User: The target is a SnoaL-like domain-containing protein.

Target sequence: MTVTTTAAEVEFGLLYAEVQQFYSRQMQLFDSFEAEPWAQTFTEDAVFDVPTLPAPVVGRAALASNVRRNAEVHAGSGELLRHWLGMLDARQQSDGTVHTRSYALVYLTPRGGEPRVHRVCVMEDVLVPAPGGWQVAHRLVTRDDLP

Starting antibody Fv: VH: QVQLQQSDAELVKPGASVKISCKASGYTFAVSTMHWAKQKPEQGLEWIGYIFPYSGISKYNEKFKGKATLTADKSSSTAYMQLNSLTSEDSAVYFCKRFNLEHWGQGTTLTVSS VL: DIQMTQSPASLSVSVGETVTITCRASENIYDNLAWYQQKQGKSPQLLVYAADKLADGVPSRFSGSGSGTQYSLKINSLQSEDFGSYYCQHNFYAPFTFGGGTRLEIK

Predicted structure:
């Protein structure tokens, strides 16, 4: 059976690959606590919603500061974190944004120990076009372990 | 080019309510926070709160909870601030602004007089 | 809540002088601080963001500095157009409070 690929299907395939590459780089920056490069993947006034905070984190500068603070807390733990993003659903909008929904698995490996799943999350983003790729304007993270 | 255009000055009686608008253009309104600030004559600036149009989430300075209500209409790219139970202490210039960016509205003067 | 204490409240100075305005935050704000200039009857305009970065079009006689809880705005060789009011604002976490302001007047 031969599948005929349209120009629209090729364009979507390229978009999907770009978005996947974007998230791969972003998660590795986050896992390495590279606060400023990671924050540059967000718009200046991005909103990052998480269920464990009393209010969303607003703005690129605050996002970077929170990563730096978490790096300080994490430095003595001897634990490694890996954010593994998969099951990506990407939907381009008429306004040029891309709405995404994906699953984030956060693996934690204690020093000298066995890796385990630390968190399972659903991540929903609004991506906007930016020079050289994409930026997150809104991120909503929900955790499977919370109500 | 980013532009924030606010509604005209208002003269109102004590006890009334007023709704100030801020029409945005030149950026993706739905996924950017809109902030509001108050400035009384010859006094400093006070941060009132923000609205995030995409989700409707808002956050307020405690001083303005119950006084101000922030809303947004994504289809018209317009943010609103309603001020209730007005007193002379509410007479001020009110600004809309983007977060940590150079763009401010021109200000809306509210005068509350008996 | 993070409180911003700005000083001085007012200054009378001459053209050509150098001025320093300070803001103290009640806790570490990790360089999440902006400076605004406001001329009489106008909207505030951004001068400095992220503590030490000049906004586009701002003259180089303005500079921001500081870290942690202590921040400063310096104006070298004052010009006549620099008179007005100045405000700091933190943008770390809500409420995003302003400093009390500094009125800069010609002597």
């Amino acid at each position: 059976m031969t599948v005929t690929t349209t120009a629209a299907e090729v364009e979507f395939g390229l978009l999907y690959a770009e978005v996947q590459q974007f998230y791969s780089r972003q998660m590795q920056l986050f896992d390495s606590f590279e606060a400023e490069p990671w924050a540059q993947t967000f718009t200046e006034d991005a909103v990052f919603d998480v269920p464990t905070l009393p209010a969303p984190v607003v703005g690129r500068a605050a996002l970077a500061s929170n990563v730096r603070r978490n790096a300080e807390v994490h430095a003595g733990s001897g634990e490694l974190l890996r954010h593994w993003l998969g099951m990506l659903d990407a939907r381009q909008q008429s306004d040029g944004t891309v709405h995404t929904r994906s699953y984030a698995l956060v693996y934690l490996t204690p020093r000298g120990g066995e890796p385990r799943v630390h968190r399972v999350c659903v991540m929903e983003d609004v991506l906007v076009p930016a020079p050289g790729g994409w930026q997150v304007a809104h991120r909503l993270v929900t955790r499977d372990d919370l109500p | 080019q980013v532009q924030l255009q606010q509604s005209d000055a208002e003269l109102v009686k004590p006890g009334a309510s007023v709704k100030i608008s801020c029409k945005a253009s030149g950026y993706t309104f739905a996924v950017s926070t809109m902030h509001w600030a108050k400035q009384k004559p010859e006094q400093g600036l006070e941060w009132i709160g923000y609205i995030f149009p995409y989700s409707g989430i808002s956050k307020y300075n405690e001083k303005f909870k119950g006084k101000a209500t922030l809303t947004a209409d994504k289809s018209s790219s317009t943010a609103y601030m309603q001020l209730n139970s007005l007193t002379s202490e509410d007479s001020a210039v009110y600004f809309c602004k983007r977060f940590n960016l150079e763009h401010w509205g021109q200000g809306t003067t509210l005068t509350v007089s008996s | 809540d993070i409180q911003m204490t700005q000083s001085p409240a007012s200054l009378s100075v001459s053209v050509g002088e150098t001025v320093t305005i300070t803001c103290r935050a009640s806790e570490n704000i990790y360089d999440n601080l902006a400076w605004y200039q406001q001329k009489q009857g106008k909207s505030p305009q951004l001068l400095v963001y992220a503590a030490d970065k000049l906004a586009d079009g701002v003259p180089s006689r303005f500079s921001g500095s500081g870290s942690g809880t202590q921040y400063s705005l310096k104006i070298n060789s004052l010009q006549s157009e620099d008179f007005g009011s100045y405000y700091c604002q933190h943008n770390f976490y809500a409420p995003f409070t302003f400093g009390g302001g500094t009125r800069l007047e010609i002597k």

All structures here, and every gain, loss or lack of change in binding, are computed rather than measured.

Numbering each chain sequentially, with H: for heavy, L: for light and no prefix for the target, what does H:N100H in CDR-H3 do?

Model: It is predicted to be deleterious. H:N100 hydrogen bonds to E44 in a target loop, and histidine keeps that bond while also resting against E44. Farther off, some contacts form, including a hydrogen bond from H:Y54 to H99, while H:V31 leaves V126 and H:Y54 leaves H138. The larger ring may shift how the antibody sits, but the local contacts do not explain the decline. The starting design remains the current lead.

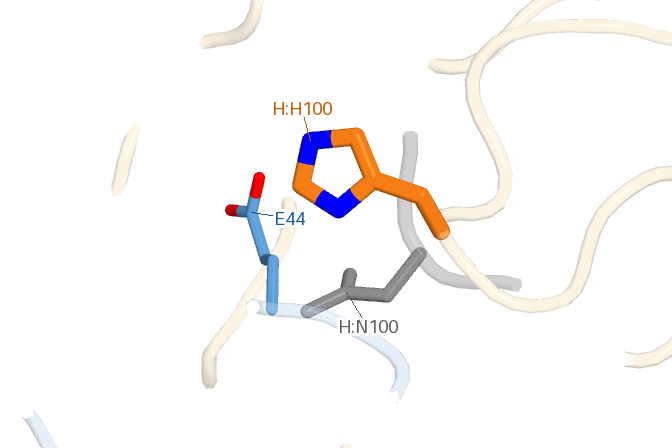
H:N100H beside E44, with the old side chain in gray, the new one in orange and the target in blue. These views use one predicted model apiece and draw its polar contacts as dashes; some don't hold up in repeat predictions, and the text doesn't count them.

User: What about H:N100E together with its neighbour H:L101R?

Model: The modelled interaction gets weaker, so neither is kept. H:R101 adds a salt bridge to the contact that leucine makes with E44, but H:E100 loses the asparagine's hydrogen bond and finds no lasting partner. A carboxylate is plausibly a poor match for the acidic E44 and D45 loop, although the two replacements cannot be judged separately.

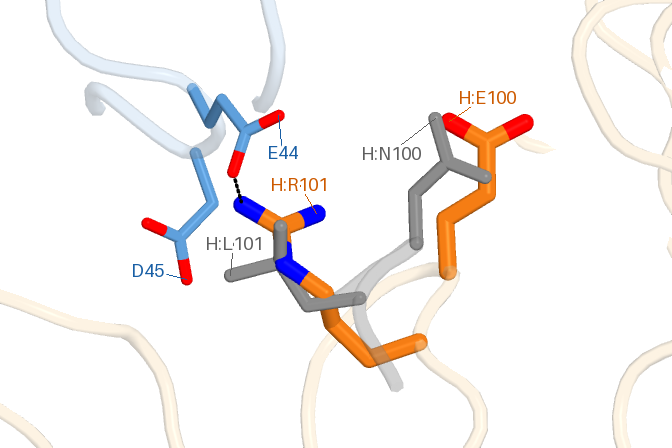
H:N100E and H:L101R with E44 and D45.

User: How does H:S55L in CDR-H2 fare?

Model: A large benefit is predicted, and this variant becomes the current lead. The serine has no persistent contact with the target, whereas leucine lies against V126 and H138 on the target's strands. Its neighbours adjust too: H:F52 trades V47 for A137, H:Y50 picks up V47, and H:Y54 leaves H138 and hydrogen bonds to D95. The likely reason for the gain is that a longer, nonpolar side chain covers a valine and a histidine ring that serine is too short to engage.

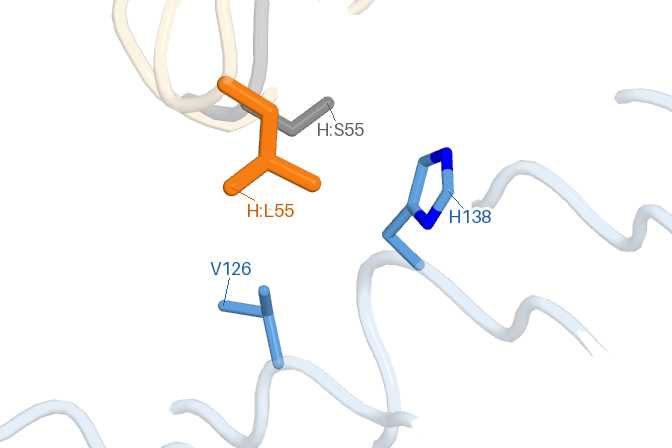
H:S55L with V126 and H138, the old binder overlaid on the new pose.

User: What happens with H:Y50W in CDR-H2 plus L:Y93V in CDR-L3?

Model: This pair is predicted to be strongly deleterious and is dropped. Tryptophan meets the same V47 and V58 as the tyrosine. In the light chain, L:Y93 lies along P54 and A55, but valine only grazes A55. L:A94 also loses its backbone hydrogen bond with P56, and L:F92 comes away from A62. CDR-L3 thus appears to loosen from the target, either because valine is too small or because the bulky tryptophan displaces it.

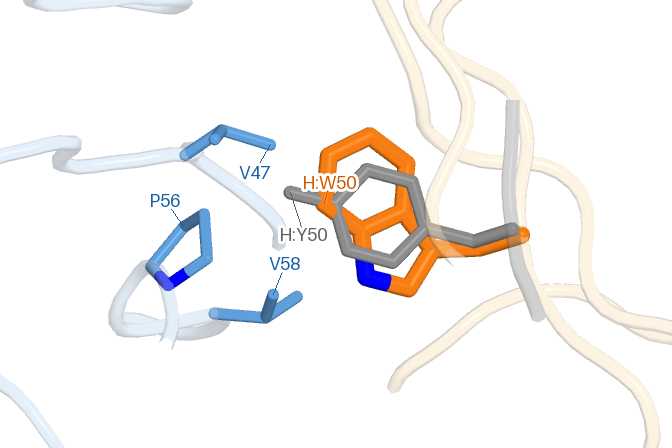
H:Y50W with V47, P56 and V58.

User: And H:Y50I alone?

Model: Predicted binding weakens, leaving the current lead as it is. The tyrosine spans V47 and V58, while isoleucine just brushes V58. New polar contacts elsewhere, from H:T33 to D45 and H:K59 to D49, do not make up for it. Being hydrophobic seems insufficient here, since the position probably needs a ring's reach to cover both valines.

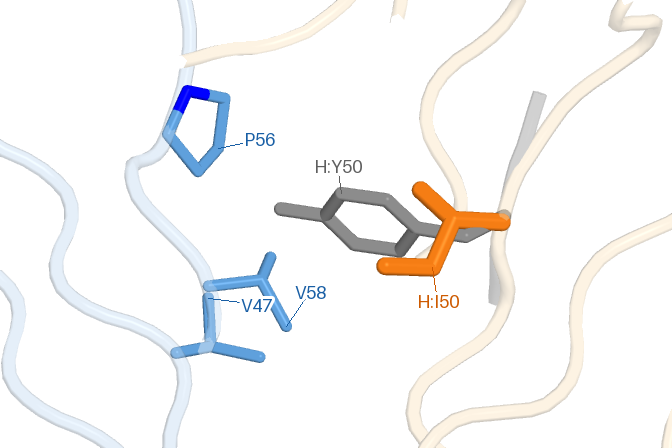
H:Y50I with V47, P56 and V58.

User: What is the effect of H:I57D, also in CDR-H2?

Model: The prediction is deleterious, and isoleucine stays. It makes only glancing contact with H138, whereas aspartate hydrogen bonds to that residue, and H:F52 regains V47. The contacts alone therefore do not account for the result. One possibility is that the bond fails to repay the cost of stripping water from a charged group.

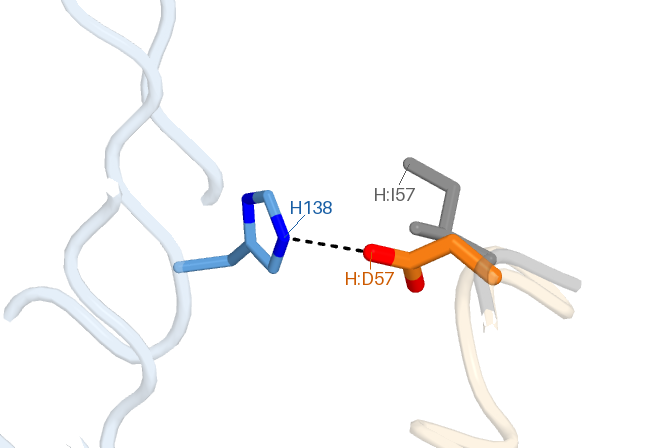
H:I57D next to H138.

User: How about H:V31T in CDR-H1 with L:A94V in CDR-L3?

Model: Together they strengthen the modelled interaction, and both enter the current lead. H:T31 retains the valine's contact with V128 but gives up A137. L:V94 keeps the backbone hydrogen bond with P56 and adds nonpolar contact with the proline ring. Meanwhile H:T33 takes over from H:S32 in bonding to D45, using both backbone and side chain, H:K59 forms a salt bridge with D49, and H:Y54 loses its bond to D95.

A snugger fit at P56 is a reasonable explanation, but neither replacement is isolated. The same D45 and D49 contacts also appear with H:Y50I, so they do not guarantee a gain.

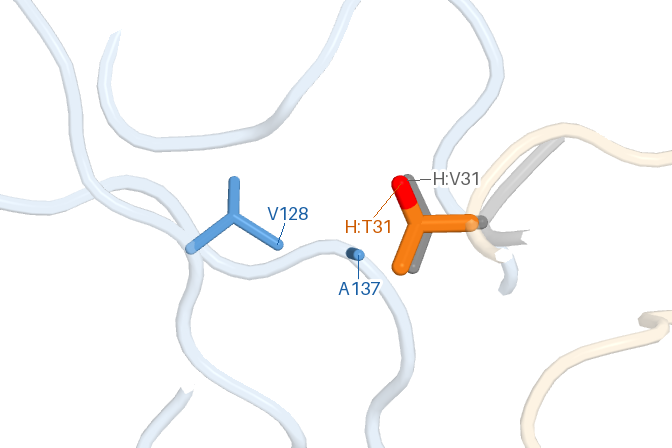
H:V31T with V128 and A137.

User: What comes of combining H:F99T in CDR-H3 with L:Y93F?

Model: The combination is predicted to be neutral and is not carried forward. H:F99 covers D45, V58 and G59, of which threonine retains just V58. L:F93 keeps the tyrosine's P54 and A55 and extends to L53, V57 and N66. At D45, a salt bridge from H:R98 appears as the H:T33 hydrogen bonds vanish. A light-chain gain may offset a heavy-chain loss, or both replacements may matter little.

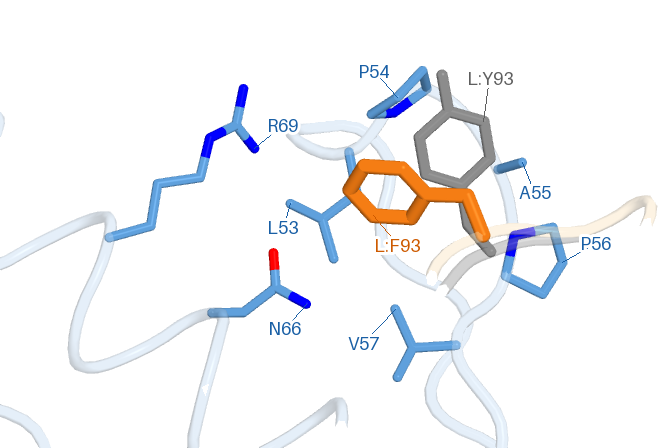
L:Y93F with L53, P54, A55, P56, V57, N66 and R69.

User: What does H:T33L in CDR-H1 give?

Model: It gives a weaker modelled interaction, so threonine is retained. Leucine preserves the backbone hydrogen bond to D45 and touches D45, V47 and V58, but it has no hydroxyl for the side-chain bond. L:Y93 also slips off A55. This suggests that a small hydrogen-bond donor suits the aspartate better than extra hydrocarbon does.

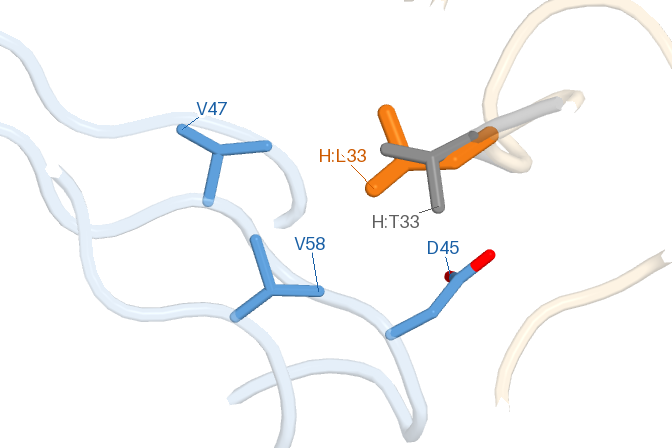
H:T33L with D45, V47 and V58.

User: And L:Y30F in CDR-L1?

Model: Predicted binding is essentially unchanged, and the current lead keeps tyrosine. Either ring sits against S65 and R69 on a target helix, and the hydrogen bond to S65 survives because it comes from the antibody's backbone. The hydroxyl appears dispensable.

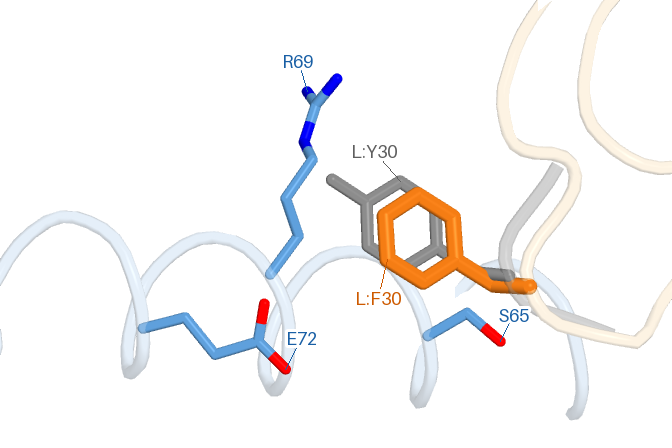
L:Y30F with S65, R69 and E72.

User: What about the adjacent replacements H:T31F and H:S32T?

Model: They come out neutral in the prediction, so neither is adopted. Phenylalanine reaches T97 as well as V128, and H:T32 sits closer against D45 than serine does. Other contacts form, including hydrogen bonds from H:Y54 to D95 and L:Y30 to E72, but H:T33 loses its bonds to D45. The gains and losses may simply cancel.

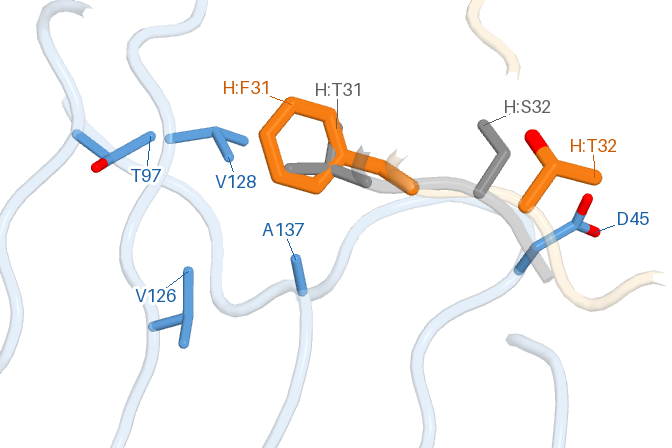
H:T31F and H:S32T with D45, T97, V126, V128 and A137.

User: How does H:Y54E in CDR-H2 turn out?

Model: It is predicted to be beneficial and joins the current lead. Like tyrosine, glutamate hydrogen bonds to T97 and H99 and lies against H99 and V126, though it loses the ring's packing with T97. Nearby, H:F52 gains contact with V126. A carboxylate may be a better acceptor for the threonine and histidine, and the slimmer side chain may make room for H:F52. The new negative charge sits close to D95, but any repulsion is apparently outweighed.

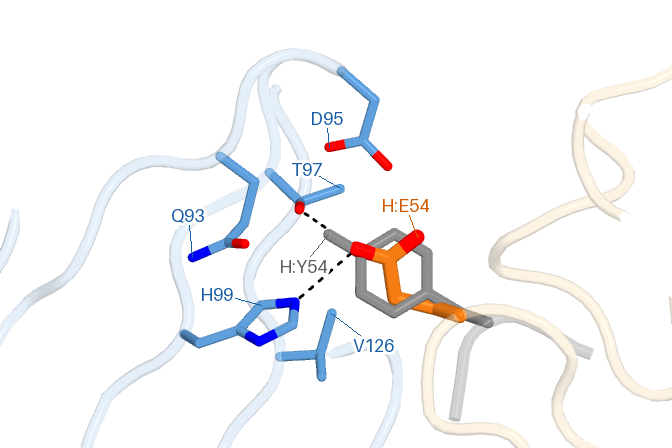
H:Y54E with Q93, D95, T97, H99 and V126.

User: What does L:F92L in CDR-L3 do?

Model: The modelled interaction holds about steady, and phenylalanine stays. Its ring rests on the helix at A62 and N66, whereas leucine only skims V57 and A62, and L:Y30 loses its packing against S65. Since the thinner contact costs so little, this ring is probably not a main anchor.

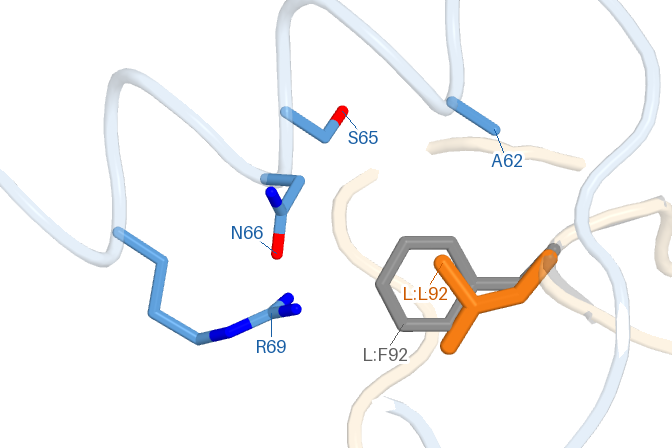
L:F92L with A62, S65, N66 and R69.

User: And H:S32N in CDR-H1?

Model: This is predicted to be neutral, so the current lead stands. Asparagine makes fuller contact with D45 than serine's light touch, but adds no hydrogen bond. As with the variant carrying threonine here, simply getting closer to D45 seems to bring little.

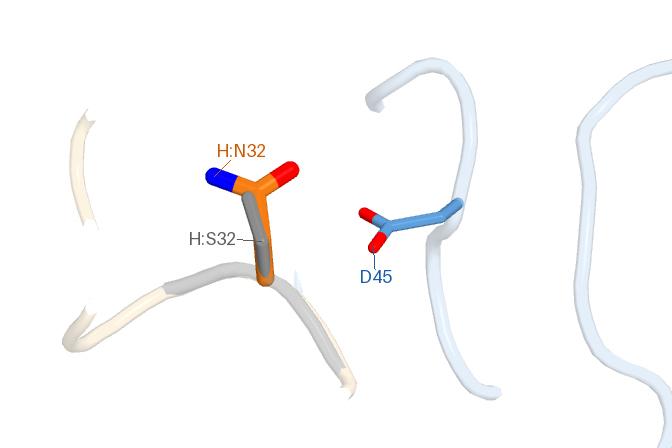
H:S32N next to D45.

User: Which design is best overall, and what does this target want from a binder?

Model: The best carries H:V31T, H:Y54E, H:S55L and L:A94V. Its predicted binding is much stronger than that of the starting design, and its interface is modelled with confidence.

Final sequence: VH: QVQLQQSDAELVKPGASVKISCKASGYTFATSTMHWAKQKPEQGLEWIGYIFPELGISKYNEKFKGKATLTADKSSSTAYMQLNSLTSEDSAVYFCKRFNLEHWGQGTTLTVSS VL: DIQMTQSPASLSVSVGETVTITCRASENIYDNLAWYQQKQGKSPQLLVYAADKLADGVPSRFSGSGSGTQYSLKINSLQSEDFGSYYCQHNFYVPFTFGGGTRLEIK

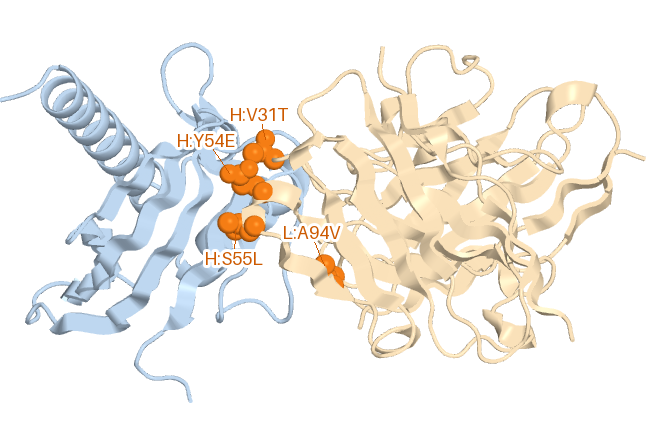
The whole final complex, with the target in pale blue, the binder in pale orange and the side chains that differ from the start as orange spheres.

On the target's strands, the predictions most clearly favor a nonpolar side chain at H:55, where leucine covers V126 and H138 alongside H:F52. Next to it, they favor glutamate at H:54 as a hydrogen-bond partner for T97 and H99.

Toward the target's loops, they favor tyrosine at H:50 across V47 and V58, and a small donor, threonine, at H:33 facing D45. CDR-L3 follows the P54 to P56 stretch with a ring at L:93 and a backbone hydrogen bond from L:94, where valine is favored in combination with H:T31. The H:K59 salt bridge to D49 and the L:N32 hydrogen bonds to A62 and S65 complete the polar anchoring, though no variant tests them. H:32, L:30 and L:92 tolerate the modest changes tried.

The predictions argue against isoleucine at H:50, leucine at H:33, aspartate at H:57 and histidine at H:100. They also disfavor H:N100E paired with H:L101R, and especially H:Y50W paired with L:Y93V. An added hydrogen bond or salt bridge is not enough by itself: the clearest predicted gain comes from covering an available nonpolar patch with a side chain that fits it.